An aspartate in a loop of the target, followed by a glycine and two glutamates, gives this binding site a distinctly acidic edge. The target is a YopX protein domain-containing protein from the FCB group, and the binder is a nanobody, numbered sequentially rather than by an antibody convention. All structures and outcomes here are computed predictions, and none comes from an assay.

Target sequence: MNKIVARYADGNVLKGFTNDFAPDRRMFHLADRTDGSVHVVNVDRLKAVFIVKEFDGDPDYREASDFDPGKSAGYGSKLKVVFRDGEEFTGVATGYGPDRHGFFMTPCDPECNTIRAFVVTDFVDHMEKL

Starting nanobody: QVQLQESGGGLVQAGDSLRLSCTTSGSEADDELMGWFRQAPGEEREFGASIREDGNSWYADSVKGRFTISRDNAKNTVYLQMNSLKAEDTAVYYCAAYIKKDSDTLGGIYYWGQGTQVTVSS

Structure prediction before any mutation:
Amino acid sequence: MNKIVARYADGNVLKGFTNDFAPDRRMFHLADRTDGSVHVVNVDRLKAVFIVKEFDGDPDYREASDFDPGKSAGYGSKLKVVFRDGEEFTGVATGYGPDRHGFFMTPCDPECNTIRAFVVTDFVDHMEKL
Amino acid sequence: QVQLQESGGGLVQAGDSLRLSCTTSGSEADDELMGWFRQAPGEEREFGASIREDGNSWYADSVKGRFTISRDNAKNTVYLQMNSLKAEDTAVYYCAAYIKKDSDTLGGIYYWGQGTQVTVSS
Repeated sequence: MNKIVARYADGNVLKGFTNDFAPDRRMFHLADRTDGSVHVVNVDRLKAVFIVKEFDGDPDYREASDFDPGKSAGYGSKLKVVFRDGEEFTGVATGYGPDRHGFFMTPCDPECNTIRAFVVTDFVDHMEKL
Repeated sequence: QVQLQESGGGLVQAGDSLRLSCTTSGSEADDELMGWFRQAPGEEREFGASIREDGNSWYADSVKGRFTISRDNAKNTVYLQMNSLKAEDTAVYYCAAYIKKDSDTLGGIYYWGQGTQVTVSS
């Protein structure tokens, strides 16, 4: 089971395990890390869904927010996503667009706690190709 | 370690203006993004406005044109000027600071103030 951090547009955060999250689904079930209770998570209420290495990150780690000069994105596009509240994510995406419900990003820092992020398109203010 | 103190809430009449303040203290973290959320009775908390250190700002559609967010970096203070207040603006207003140093996820997390009540009577 993947370790999931669901970040809501209202600033709330849920952490837990899931076995039914998929990019084409509008909801999934999340077993809360604290007590195992199951939440029905409506993706339309989310800002992003993170697949993480650990539920609690390292507060002393400072993730890189920029790509190394000259480093290739591989098969994706380097993007900076700006959310409707001004928060920014930077990474590589392979299947994004305004007509998609959401899309996956891989962070530009491979050492950070996030393995992948699913960005919910409705809460994106704009994107910048890098 | 980040402490947020809101002030300036109160009871006003529709059409009035009110200015909220939020002062940060104890922060060694990068507080590039500061903002205001609000929660009306029986409703979910919602985004209101945010501002970066460089002055770029974002607004919810419900407050655009009526609310203005600003900051004084020398005083570690963010302001929310609320004009043409309506009864539906009645809520607890929460100051929030986005701190990127806490790398639970790609990006940071919000730290929250205790909230200040704004009540708009008709």

In the starting model, the binder's Leu33, Phe47, Ser50, Arg52, Trp58, Tyr98 and Tyr110 surround that acidic edge, target Asp85 to Glu88. The binder's framework meets target Asp10 to Asn12, while its CDR3 loop reaches a hydrophobic patch around target Phe50 and Phe89.

Trial 1, D30Y/S50N/K100H/L106R, gives a far poorer predicted binder than the start. In CDR3, Leu106 rests against target Phe50, Phe89, Pro107 and Thr114. Arginine keeps both phenylalanine contacts and adds salt bridges to target Glu63 and Glu87, but binder Thr105 loses target Phe50. Binder Asn50 preserves the serine's hydrogen bond to the target's Asp85 backbone, and binder positions 30 and 100 give up only marginal contacts. Placing a charge on a hydrophobic patch may cost more than the salt bridges repay, though no single change is isolated.

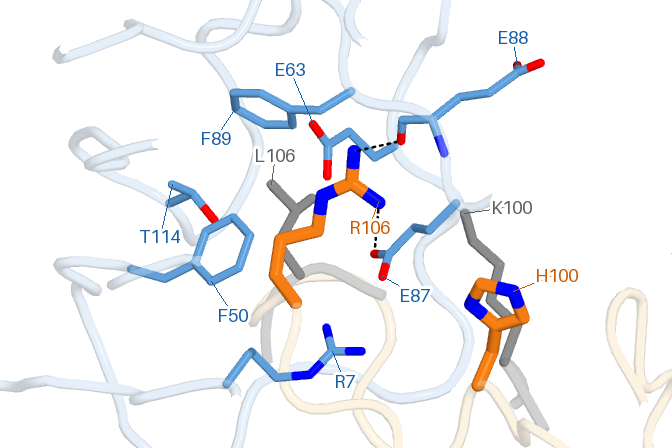
L106R and K100H are shown with target Phe50, Glu63, Glu87 and Phe89, with old side chains gray, new ones orange and target residues blue. Only one of the repeated predictions is pictured each time, with dashes for its possible hydrogen bonds; the text follows the consensus of the predictions, so the two can differ.

Trial 2, W58F/S103R/D104R/G107Y, outperforms the start in silico and is carried forward. In CDR3, Tyr107 lays a ring against target Val5 and Phe50, which binder Thr105 ceases to touch. Binder Arg104 gives up the aspartate's salt bridge to target Lys15, but also its repulsion from target Asp56, and binder position 103 stays peripheral. In CDR2, Phe58 keeps the tryptophan's contacts except target Arg84. The new aromatic packing is a plausible contributor, but the credit belongs to the set.

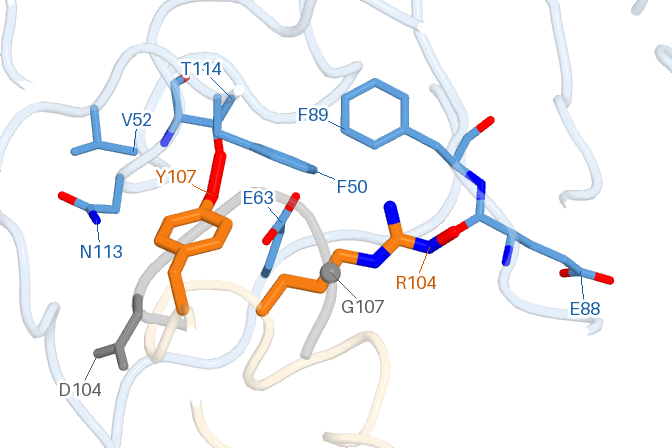
D104R and G107Y are shown with target Phe50, Glu63, Phe89 and Asn113.

Trial 3, Y107T/Y110F, is expected to reduce affinity relative to the best design so far. Binder Thr107 still touches target Val5 but no longer reaches target Phe50. Further along CDR3, Phe110 only grazes target Gly11, on which the tyrosine rests. Both changes thin the packing, which may explain the loss.

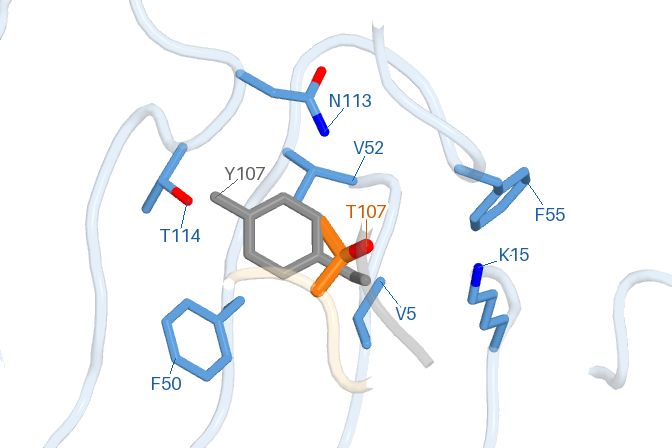
Y107T is shown with target Val5, Lys15, Phe50 and Val52.

With Y107F/Y110F, trial 4 is inferior by the score. Each change removes just a hydroxyl. Binder Phe107 lies against target Phe50 and Phe89 and makes a backbone hydrogen bond to target Arg7, whereas binder Phe110 has no stable contact. At least one hydroxyl therefore seems useful, perhaps in positioning the loop, but the pair cannot tell us which.

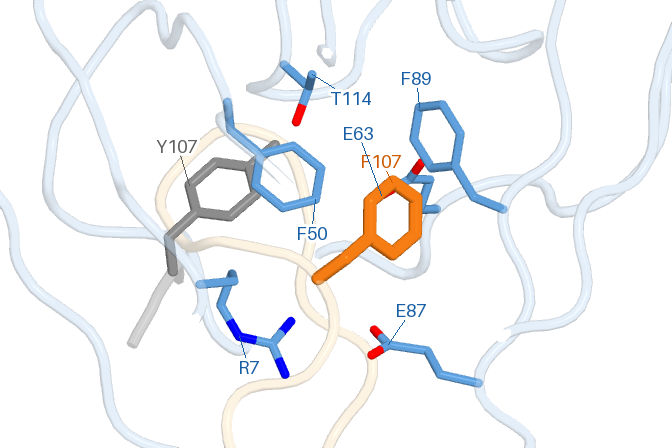
Y107F is shown with target Arg7, Phe50 and Phe89.

Trial 5, T105H/L106E, leaves predicted affinity about the same and is not kept. In CDR3, His105 trades the threonine's packing against target Asn113 for glancing contacts. Binder Leu106 has no steady partner in the current pose, so little packing is sacrificed, although the glutamate sits near the like charge of target Glu63. A loosely engaged stretch may simply tolerate more.

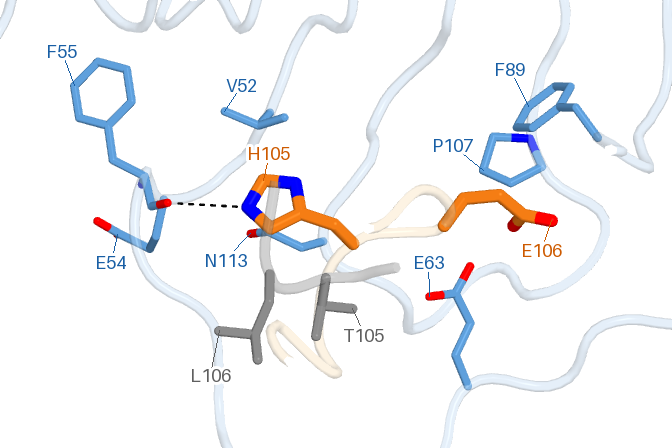
T105H and L106E are shown with target Val52, Glu63 and Asn113.

In trial 6, Y98L/L106I is expected to enhance affinity, and it becomes the best design so far. Near the start of CDR3, Leu98 touches target Glu87 as the tyrosine does. Binder Ile106 now settles against target Phe89, Pro107 and Cys112, and the backbone of binder Gly108 gains a hydrogen bond to target Arg7. Isoleucine branches closer to the backbone than leucine and may seat the loop better, though either change could be responsible.

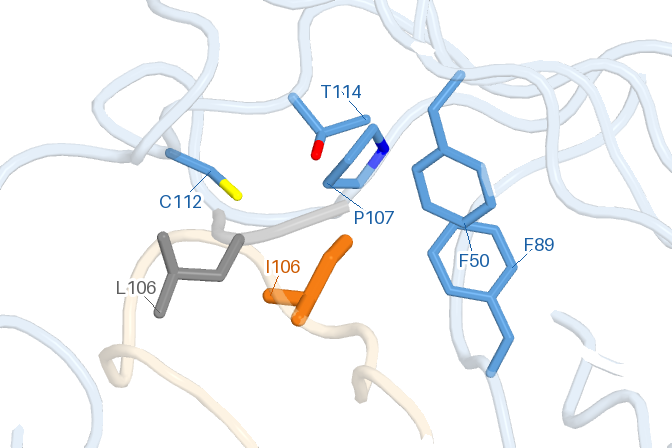
L106I is shown with target Phe50, Phe89, Pro107 and Cys112.

Trial 7, L33K/S50R/F58H/R104V, underperforms by a wide margin in silico. The variant cannot be placed reliably on the target, so only the old contacts can guide us. Binder Leu33 and Phe58 cover the region around target Gly86, binder Ser50 bonds to the target's Asp85 backbone, and binder Arg104 by now lies against target Asp58, Tyr61 and Asn113. Positive charge might seem to suit an acidic edge, but long side chains may not fit where the binder approaches the target backbone so closely.

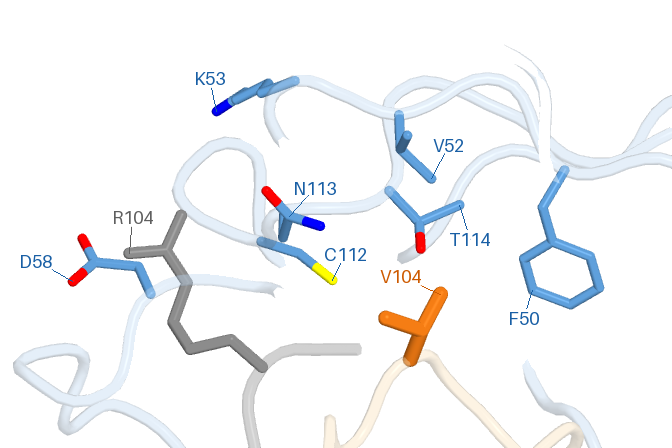
R104V is overlaid on the earlier pose, with target Lys53, Asp58 and Asn113.

Trial 8, R52K/L98T/R104Y/Y107T, is expected to be a weaker binder. In CDR2, Lys52 retains the arginine's bond to the target's Gly86 backbone and its salt bridge to target Glu88. Binder Tyr104 moves onto target Glu63, Glu88 and Phe89, and binder Asp30 gains a salt bridge to target Arg62. However, binder Thr98 loses target Glu87, and binder Thr107 loses target Val5 and Arg7. The two small threonines may surrender more than the rest gains.

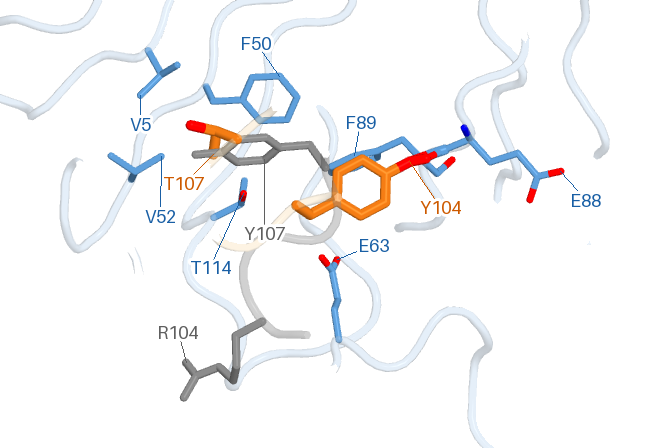
R104Y and Y107T are shown with target Val5, Phe50, Glu63, Glu88 and Phe89.

S50N/Y107D, in trial 9, is far inferior by the score. Binder Asn50 again keeps the bond to target Asp85. Binder Asp107 forms a salt bridge with target Lys15 but abandons target Arg7 and Phe50, and binder Gly108 loses its backbone bond. A salt bridge is probably poor compensation for the ring's packing. Still, both trials containing S50N fare badly, so asparagine may carry a cost that its contacts do not reveal.

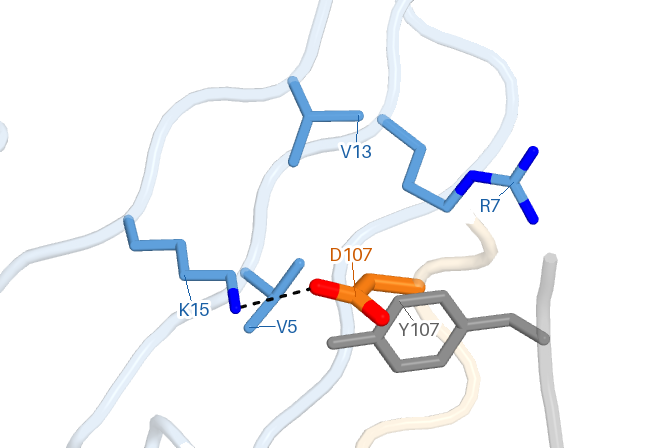
Y107D is shown with target Val5, Arg7, Val13 and Lys15.

Trial 10, D102G/R103G/I109G, yields a better predicted binder, and all three changes stay. These CDR3 side chains offer little beyond the contact of Asp102 with target Gly57, and the glycines hardly touch the target. Their neighbours rearrange, however. The backbone of binder Ile106 bonds to target Arg7, while binder Tyr107 leaves target Phe50, meets target Asp56 and bonds through its backbone to target Lys15. Glycine permits backbone angles that other residues disfavor, which may let the loop find a better fit.

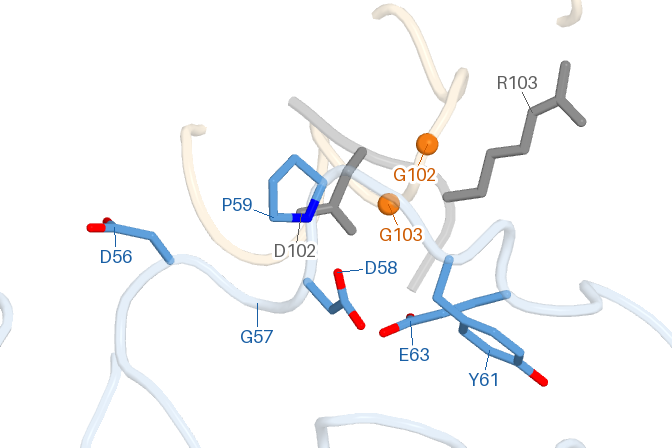
D102G and R103G are shown with target Gly57, Tyr61 and Glu63.

Trial 11, S50K/R52H, is expected to reduce affinity sharply. No reliable pose emerges. The changes replace the CDR2 side chains that bond to the target backbone at Asp85 and Gly86 and pair with target Glu88. Lysine is probably too long for the serine's place, and histidine, short and mostly neutral, is an unlikely substitute for arginine.

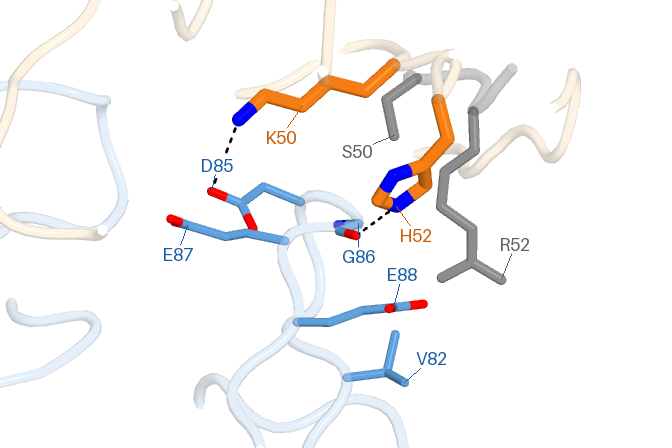
S50K and R52H are shown with target Asp85, Gly86 and Glu88.

With D30Y/Y107L, trial 12 underperforms in silico. Binder Tyr107 now nestles among target Val52, Asp56, Gly57, Glu63 and Asn113, with hydrogen bonds to target Glu63, Asn113 and Thr114. Leucine keeps only the packing against target Asn113. Binder position 30 in CDR1 is scarcely engaged either way, so losing the tyrosine's network is the likelier cause, despite a new backbone bond between binder Gly102 and target Pro59.

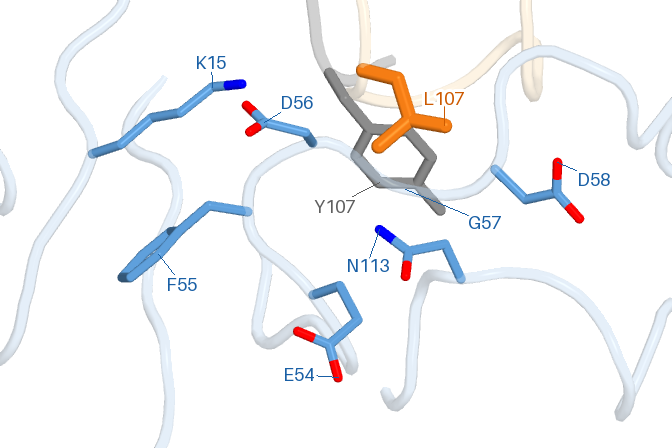
Y107L is shown with target Lys15, Asp56, Gly57 and Asn113.

Trial 13, T105S/G108L, is superior by the score and becomes the best design so far. The changed CDR3 residues explain little: Ser105 loses a backbone bond to target Arg7, and Leu108 only brushes target Val13, Lys15 and Asp56. Elsewhere, binder Gly102 pairs backbone to backbone with target Glu63, and binder Arg104 bonds to the target's Asp56 backbone and rests on target Pro59. The benefit is probably indirect, through the shape of the loop.

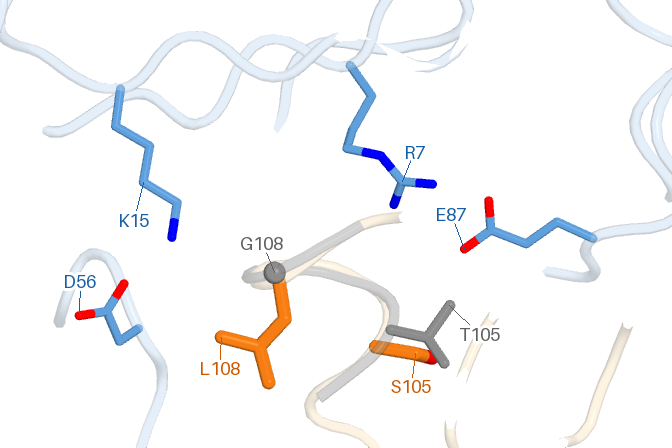
T105S and G108L are shown with target Arg7, Lys15, Asp56 and Glu87.

Trial 14, I99R/K100E/G103R/I106M, is expected to be a much weaker binder. In CDR3, positions 99 and 100 lack stable target contacts before and after. Binder Met106 keeps the isoleucine's partners and adds target Phe83 and Glu87. Binder Arg103, however, approaches the like charge of target Arg62, and binder Arg104 loses target Asp56 and Pro59. Repulsion or an altered loop shape may outweigh the extra packing.

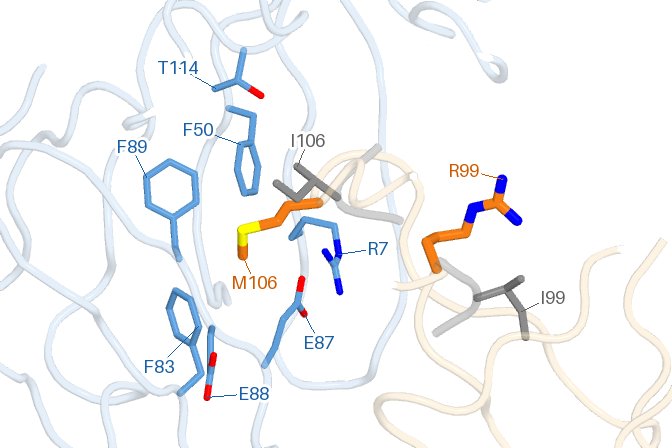
I106M and I99R are shown with target Phe50, Phe83, Glu87 and Phe89.

In trial 15, L33E/R52L gives a far poorer predicted binder. Its placement on the target is too uncertain to interpret. In CDR1, Leu33 lies against target Gly86 and Glu87, where a glutamate would probably be repelled. Leucine at binder position 52 can supply neither the hydrogen bond to target Gly86 nor the salt bridge to target Glu88.

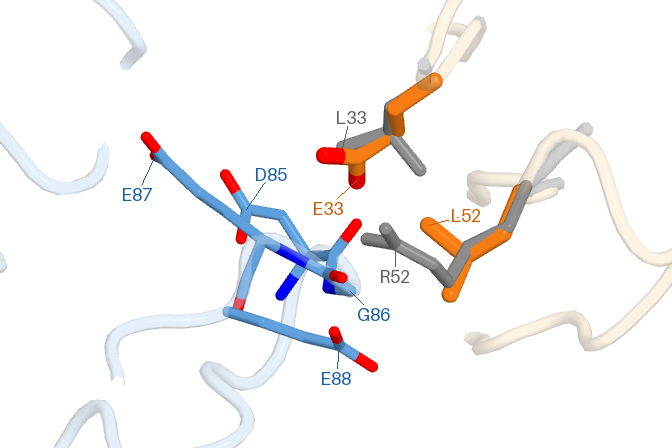
L33E and R52L are overlaid on the earlier pose, with target Asp85, Gly86, Glu87 and Glu88.

The best design overall comes from trial 13 and carries W58F/Y98L/D102G/S103G/D104R/T105S/L106I/G107Y/G108L/I109G. It far outperforms the start in silico, and its interface is modelled with confidence.

Final nanobody: QVQLQESGGGLVQAGDSLRLSCTTSGSEADDELMGWFRQAPGEEREFGASIREDGNSFYADSVKGRFTISRDNAKNTVYLQMNSLKAEDTAVYYCAALIKKGGRSIYLGYYWGQGTQVTVSS

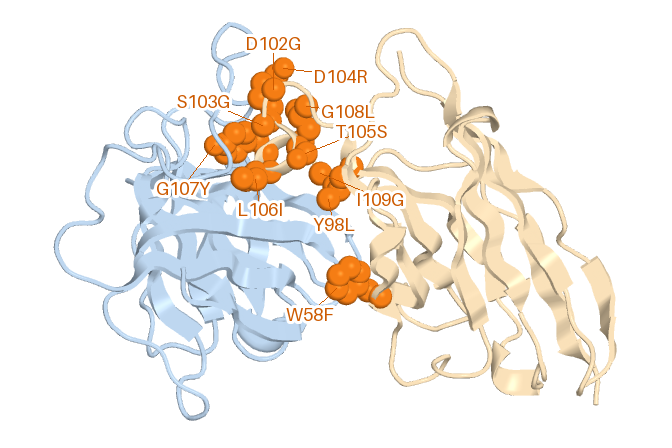
The final complex is shown with the target pale blue, the binder pale orange and side chains that differ from the start as orange spheres.

Along the target's Asp85 to Glu88 edge, the predictions favor a binder with hydrophobic Leu33, small hydrogen-bonding Ser50 and positively charged Arg52, supported by packing from its Phe47, Phe58 and Leu98 and a hydrogen bond from its Tyr110. Framework Phe37, Arg45 and Trp112 hold target Asp10 and Gly11, although no trial tests them.

In CDR3, the predictions favor a hydrophobic residue such as isoleucine at 106, against target Phe50 and Phe89, and tyrosine at 107, which both packs and forms hydrogen bonds. Glycines at binder positions 102, 103 and 109 appear to help the loop settle. Because the changes come in groups, each preference is an inference. With that caution, the predictions disfavor charge at binder position 33, larger residues at 50, loss of the positive charge at 52, replacement of the tyrosine at 107, and salt bridges gained at the expense of packing.